# Substitutions in a minibinder against CowN

The target is the bacterial N(2)-fixation sustaining protein CowN.

Target sequence: MDERLKGDTAIDRYVTFKGIDCDGNAARVMKLIEQYAVDERYASPFWDYFFNKRHPSSGPEPDDLFLIHTNINQIYDLFQSAEDEAALALLQWVEFNCC

Starting binder sequence: GPSIILRARATPDGRVEVGVRVTGNLPPDIEDQVLAVYNAAKARLLAAVAALAARGLLRPGDVFRWVETRRLRDAAGREVPLRVVRQIDVRPLQ

The predicted pose of the binder on its target:
């Protein structure tokens, strides 16, 4: 079967694992981090550092899974502080299914 | 020391999802080196899946695993061993 898409991803290699979409869900986590990090309630030098790592001026560029996993505790703290249960569930899904 | 574990869940025809786990302390002064190793290991893992699929060597239930140690250097010049695991878990076609 060829599911073009359900959802938001068009990459063939993502839908065939019964809903496993590690790259797509990592991107969704990154989007939520961006949304919270610009809110003054959650502002921190750590998030400036984090987004500079995502798009460095030089050196190797990480994928989203690498960034999430290597900073997982800070991301949990952010989503917990915001009391966003859906974001916490998504992060937990990525943590447990994409390792 | 720190470890990188890359696991590819693959089908016999070579479709793949890669997961990652990084454990241990990852000091800022080795982060670029670790990231370079990670990027290369991921590329090698994906190439291995493609090569094995092309030769018909991916059977459901198969596991392929490689373990290596890379020796990085911190800002003080001390050697930091980085354990790297690449693994393929083969799943049914879908």
């Amino acid at each position: 079967m060829d599911e073009r898409l359900k959802g938001d991803t068009a990459i063939d290699r993502y839908v065939t694992f019964k809903g496993i979409d590690c790259d797509g869900n990592a991107a969704r986590v990154m989007k939520l981090i961006e949304q919270y990090a610009v809110d003054e309630r959650y502002a921190s030098p750590f998030w400036d550092y984090f987004f500079n790592k995502r798009h460095p001026s030089s050196g190797p560029e990480p994928d989203d899974l690498f960034l999430i996993h290597t900073n997982i505790n800070q991301i949990y703290d952010l989503f917990q502080s915001a009391e966003d249960e859906a974001a916490l569930a998504l992060l937990q899904w990525v943590e447990f299914n994409c390792c | 020391g720190p470890s990188i574990i890359l696991r590819a869940r693959a089908t016999p025809d070579g479709r793949v999802e890669v997961g990652v786990r990084v454990t241990g302390n990852l000091p800022p002064d080795i982060e670029d080196q670790v990231l370079a190793v990670y990027n290369a290991a991921k590329a090698r893992l994906l190439a291995a899946v493609a090569a094995l699929a092309a030769r018909g060597l991916l059977r459901p239930g198969d596991v392929f695993r490689w373990v290596e140690t890379r020796r990085l250097r911190d800002a003080a010049g001390r050697e930091v061993p980085l354990r790297v695991v690449r693994q393929i878990d083969v799943r049914p076609l879908q």

Every structure and binding outcome here is a computer model's prediction, not a measurement.

## 1. L35E

L35, on the binder's first helix, rests against target P60, E61, P62 and F66. What does L35E do to the interaction?

Result: Predicted affinity decreases sharply, and the starting design remains the incumbent, the best so far. No reliable binding pose emerges, probably because burying a charge against prolines and a phenylalanine is costly.

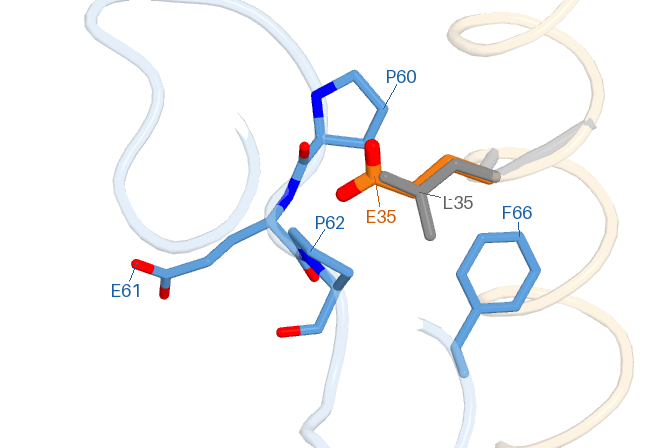
L35E overlaid on the earlier pose, with the old side chain gray, the new one orange, and target P60, E61, P62 and F66 blue. The close-ups each come from a single predicted structure, whose polar contacts are dashed; some don't hold up in repeat predictions, and the text doesn't count them.

## 2. Y38N

On the same helix, Y38 hydrogen-bonds to target D63 and lies against D63 and F66. How does the smaller, polar Y38N fare?

Result: It greatly underperforms in silico and cannot be placed with confidence. Asparagine can hydrogen-bond, but likely lacks the ring's reach and packing surface.

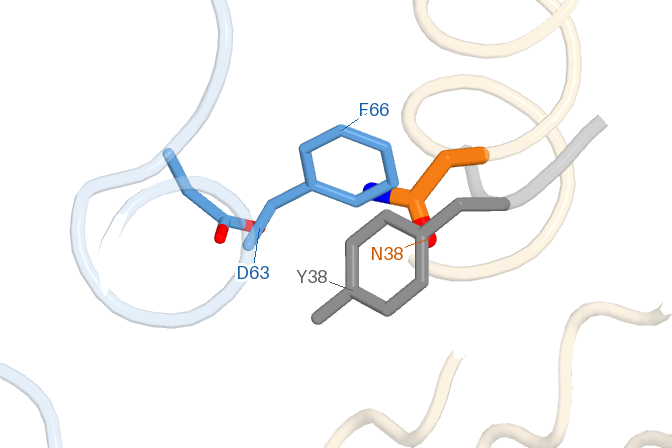
Y38N beside target D63 and F66.

## 3. R9E

R9, on the binder's first strand, touches target I20 and hydrogen-bonds to the N97 backbone. What follows when R9E reverses its charge?

Result: The modelled interaction gets weaker. E9 makes no lasting contact, the binder shifts, and its V22 leaves target F66. Glutamate is shorter and presumably cannot replace arginine as a hydrogen-bond donor.

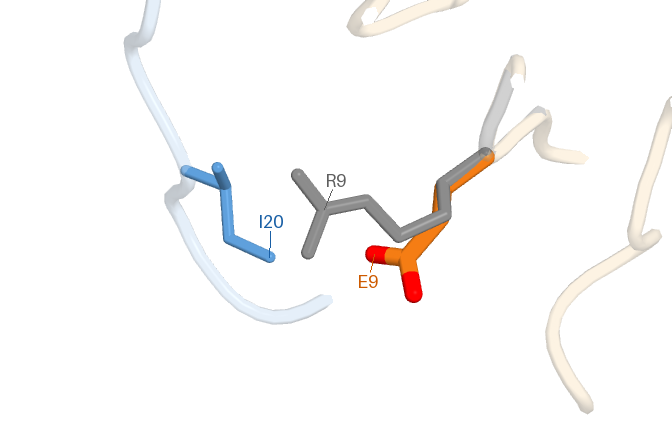
R9E near target I20, with the old binder overlaid on the new pose.

## 4. K42A

The binder's helical K42 forms a salt bridge with target D63. What happens when K42A trims it to a methyl group?

Result: The substitution is expected to reduce affinity greatly, and no dependable pose remains. Alanine cannot pair with D63, which suggests that the bridge is an important anchor.

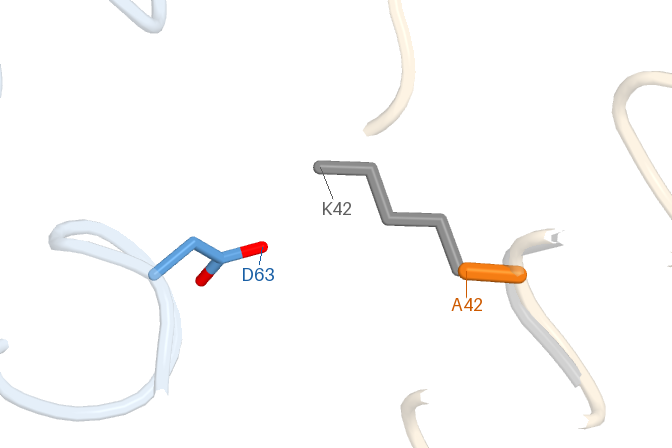
K42A overlaid on the earlier pose, beside target D63.

## 5. E31A

Earlier in the binder's helix, E31 hydrogen-bonds to target Y49 and forms a salt bridge with K53. How does E31A compare?

Result: Predicted affinity decreases steeply, and the binder's placement becomes uncertain. Removing one carboxylate takes away both polar links, the likely cause.

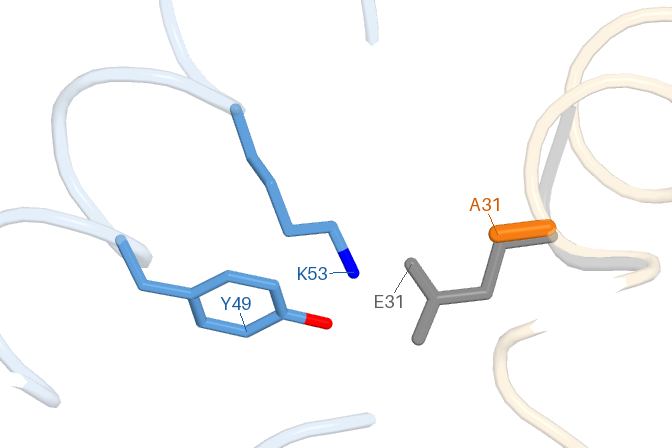
E31A overlaid on the earlier pose, with target Y49 and K53.

## 6. Y38I

Binder Y38 meets both D63 and F66 on the target. What does the purely hydrophobic Y38I do here?

Result: The modelled interaction gets much weaker, without a convincing pose. Isoleucine has neither ring nor hydroxyl, so hydrophobicity alone appears insufficient.

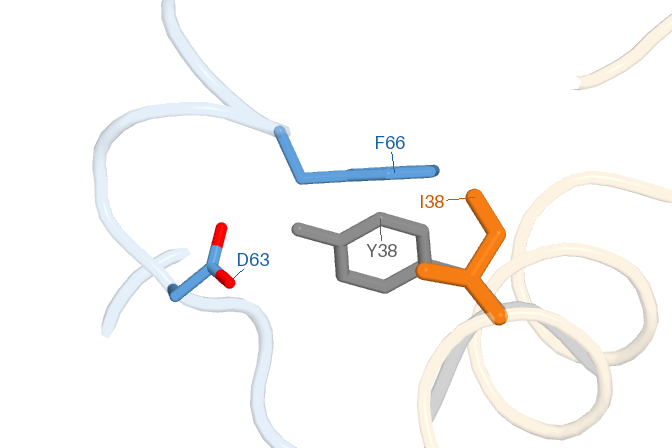
Y38I overlaid on the earlier pose, with target D63 and F66.

## 7. L35M

Binder L35 sits against target P60, E61, P62 and F66. How does L35M, nonpolar and similar in size, perform?

Result: It underperforms heavily in silico, with no reliable placement. Since both methionine and glutamate fare poorly, this patch may need leucine's branched shape as well as its hydrophobicity.

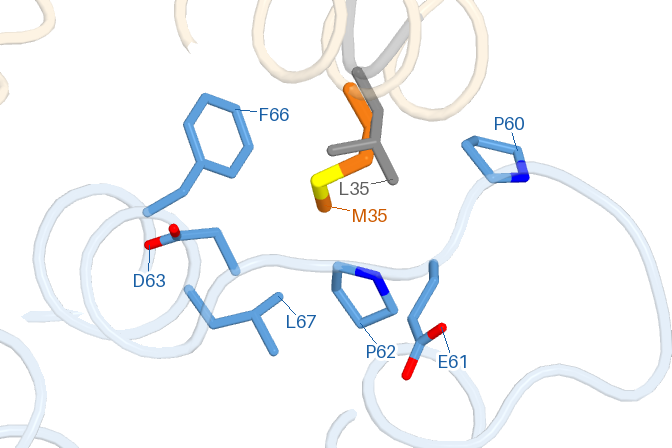
L35M among target P60, E61, P62, D63, F66 and L67.

## 8. Y38K

Y38K puts a positive charge where the binder's tyrosine touches target F66 and bonds to the acidic D63. What is the effect?

Result: Predicted affinity decreases greatly, and no trustworthy pose shows a new salt bridge. Asparagine, isoleucine and lysine together suggest that this position needs aromatic packing, probably along with a well-placed hydroxyl.

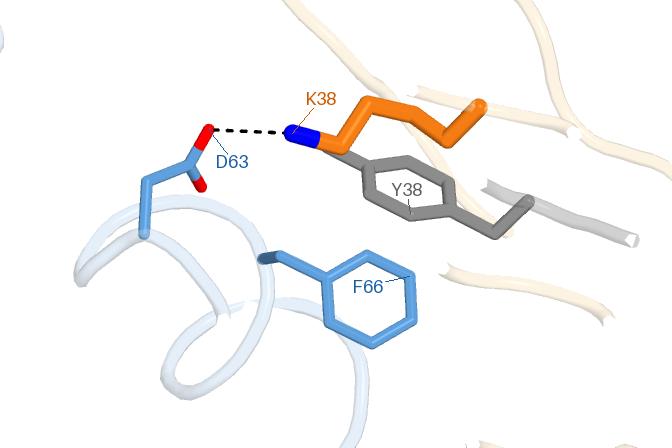
Y38K beside target D63 and F66.

## 9. G24P

G24 lies in a binder loop and has no lasting contact with the target. What happens when G24P restricts its backbone?

Result: The modelled interaction gets much stronger, and this variant becomes the incumbent. The pose shifts and P24 meets target T70, whose backbone now hydrogen-bonds to that of binder N25. Target H69 transfers its packing and hydrogen bond from binder V22 to V20. Proline may hold the loop in a shape suited to this arrangement.

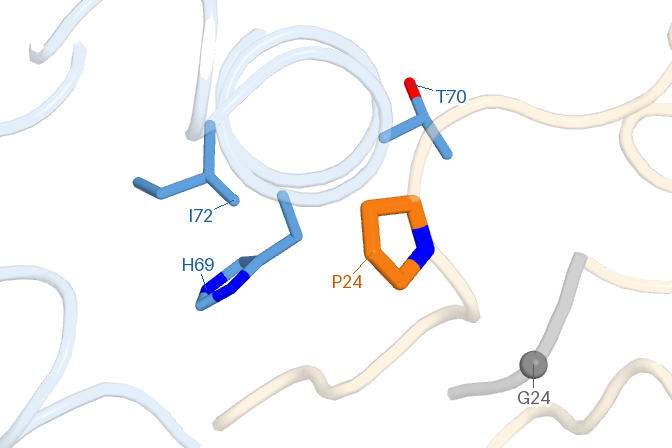
G24P near target H69, T70 and I72, with the old binder overlaid on the new pose.

## 10. V20P

On the binder's second strand, V20 touches target L65 and H69, while its backbone hydrogen-bonds to H69 and the C98 backbone. What does V20P do in this setting?

Result: It is expected to reduce affinity sharply. Only the L65 contact survives. Proline lacks a backbone NH and fits strands poorly, which probably disrupts the hydrogen bonding.

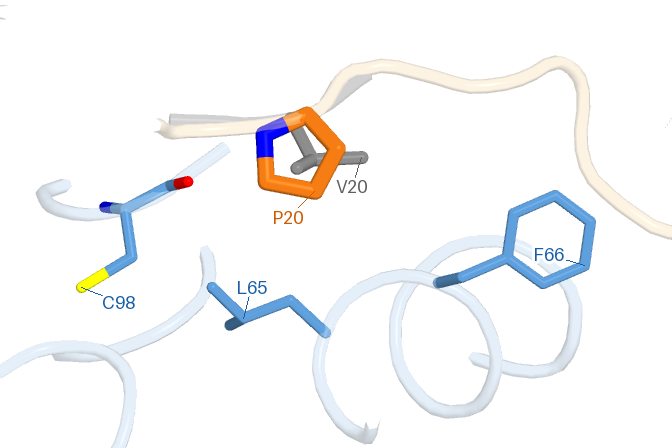
V20P near target L65, F66 and C98, with the old binder overlaid on the new pose.

## 11. V22I

Along the same strand, V22 nestles against target F66 and T70. How does the extra carbon of V22I affect the fit?

Result: Predicted affinity decreases. I22 keeps the same partners, so the contacts do not explain the loss, though crowding is possible.

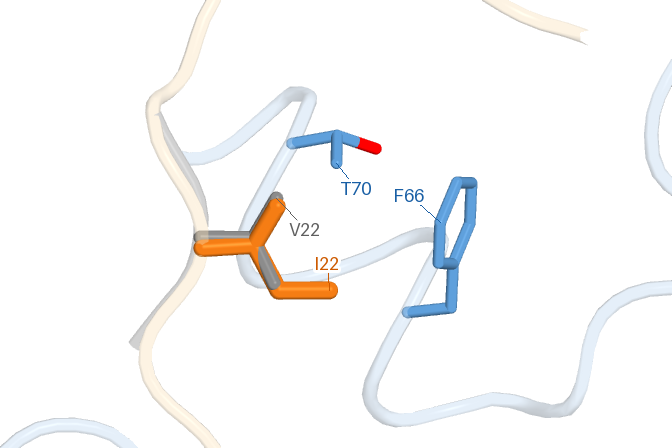
V22I beside target F66 and T70.

## 12. G19I

G19, also on that strand, only grazes target C98 and C99. What comes of adding a bulky side chain with G19I?

Result: The variant underperforms by a wide margin in silico, although I19 now presses against both cysteines. Glycine may be what lets the two backbones approach comfortably.

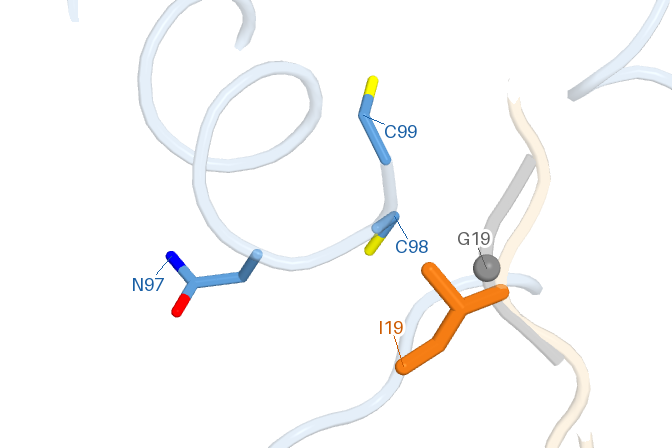
G19I beside target N97, C98 and C99.

## 13. P28R

P28, in the loop before the binder's first helix, makes no consistent target contact. How does the long, charged side chain of P28R fare?

Result: Predicted affinity increases, and P28R joins G24P in the incumbent. The pose adjusts, and R28 lies against target Y49. Arginine's flat, positive tip suits aromatic rings, a plausible source of the gain.

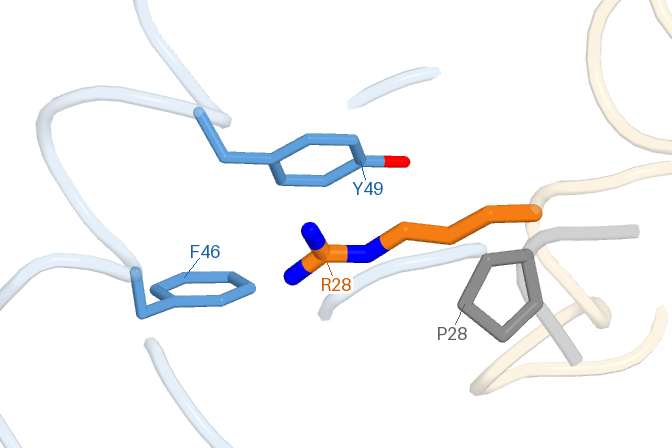
P28R near target F46 and Y49.

## 14. V22T

Binder V22 contacts target F66 and T70. What happens when V22T keeps the shape but swaps a methyl for a hydroxyl?

Result: The modelled interaction gets weaker. T22 merely brushes target F66, H69 and T70. Taken with V22I, this suggests a preference for a nonpolar side chain of valine's size.

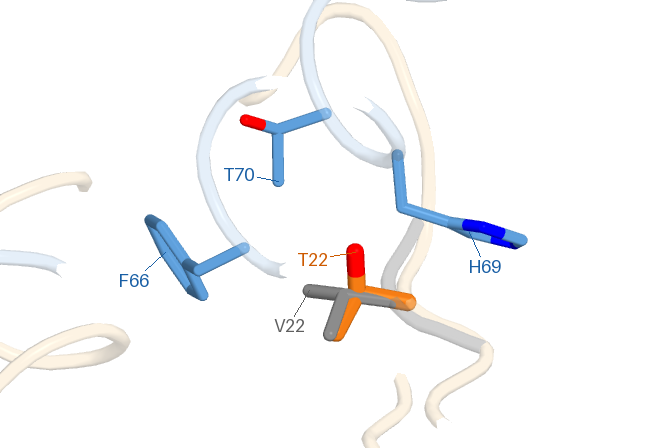
V22T near target F66, H69 and T70.

## 15. A51L

A51, farther along the binder's first helix, has no persistent partner on the target. What does enlarging it with A51L do?

Result: Predicted affinity is essentially unchanged, so the incumbent stays. The pose moves, but L51 also finds no stable partner, which likely explains the tolerance.

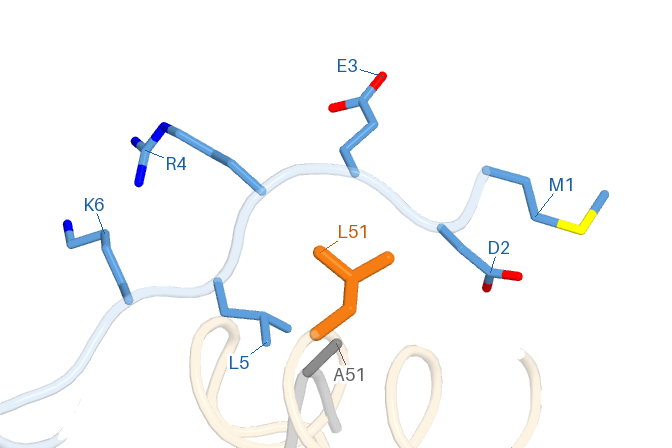
A51L shown with target residues M1 through K6.

## 16. R28D

The incumbent's R28 leans on target Y49. How does the short, acidic R28D compare?

Result: It underperforms severely in silico. D28 hydrogen-bonds to Y49, but arginine's packing is gone and binder D32 loses touch with target P60. Another negative charge near binder E31 and D32 may also unsettle the region.

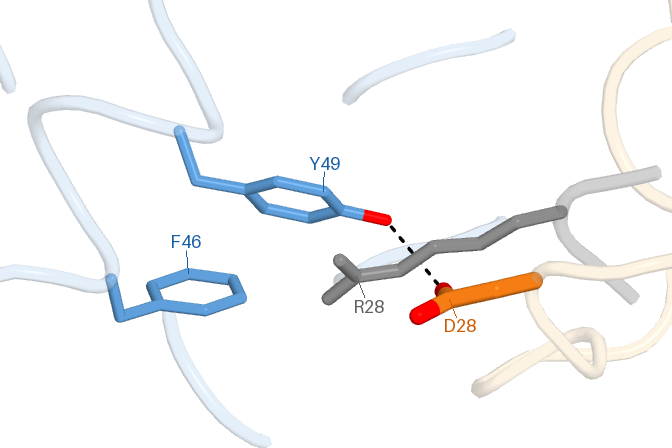
R28D near target F46 and Y49.

## 17. V20Q

Binder V20 touches target L65 and H69 and bonds through its backbone to H69 and C98. What does the longer, polar V20Q bring?

Result: Predicted affinity decreases sharply. Those contacts persist, Q20 adds a hydrogen bond to the target's L65 backbone, and binder P24 regains contact with target T70. The contacts leave the drop unexplained, though burying an amide may cost more than its bond repays.

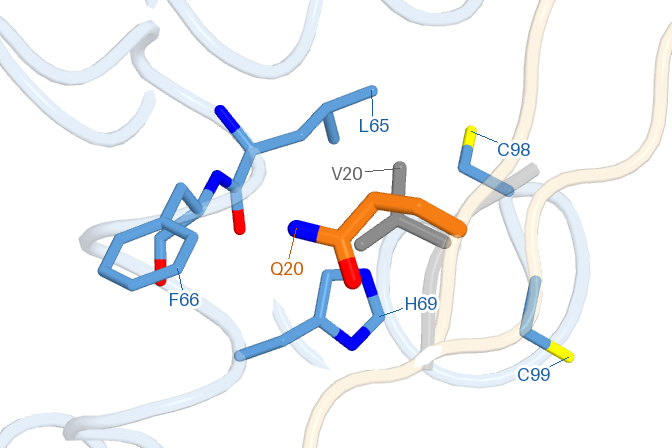
V20Q among target L65, F66, H69, C98 and C99.

## 18. N39Y

On the binder's first helix, N39 hydrogen-bonds to the backbone of target E61. What happens when N39Y introduces a ring?

Result: The modelled interaction gets far weaker. Y39 touches target P60 and P62 and bonds to the E61 and D63 backbones, while binder R15 meets target V15. However, binder D32 and L35 both lose target P60, and L35 also loses E61. The ring seems to displace more valuable packing.

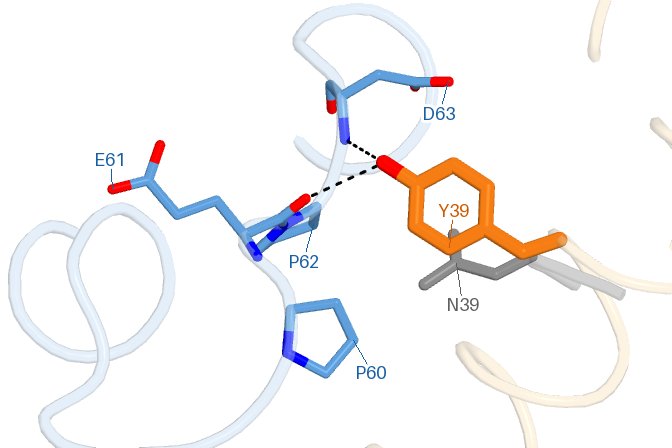
N39Y beside target P60, E61, P62 and D63.

## What the predictions favor

The best design carries G24P and P28R, and it far outperforms the start in silico.

Final binder sequence: GPSIILRARATPDGRVEVGVRVTPNLPRDIEDQVLAVYNAAKARLLAAVAALAARGLLRPGDVFRWVETRRLRDAAGREVPLRVVRQIDVRPLQ

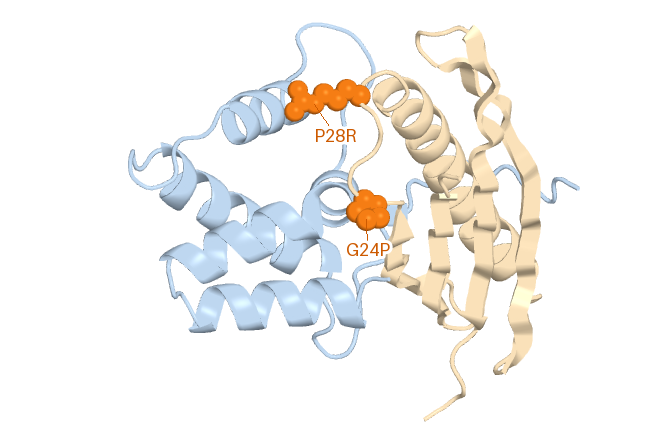
The final complex, with the target pale blue, the binder pale orange, and the side chains introduced by G24P and P28R as orange spheres.

On the binder's helix, the predictions favor leucine at 35 against the target's P60–P62 loop and F66, and tyrosine at 38 against D63 and F66. Polar anchors flank them: acidic E31 for target Y49 and K53, compact N39 for the target's E61 backbone, and basic K42 for target D63.

On the binder's strands, they favor arginine at 9 to reach target N97, glycine at 19, and valines at 20 and 22, with the backbone at 20 free to bond to target H69 and C98. In the binder's loop, they favor proline at 24, probably for shape since its own contact does not persist, and arginine at 28 against target Y49.

They argue against removing the charged anchors, placing an acid at 9 or 28, making the nonpolar contacts polar, putting proline at 20, or adding bulk at 19, 22 or 39. Extra contacts alone do not ensure higher predicted affinity.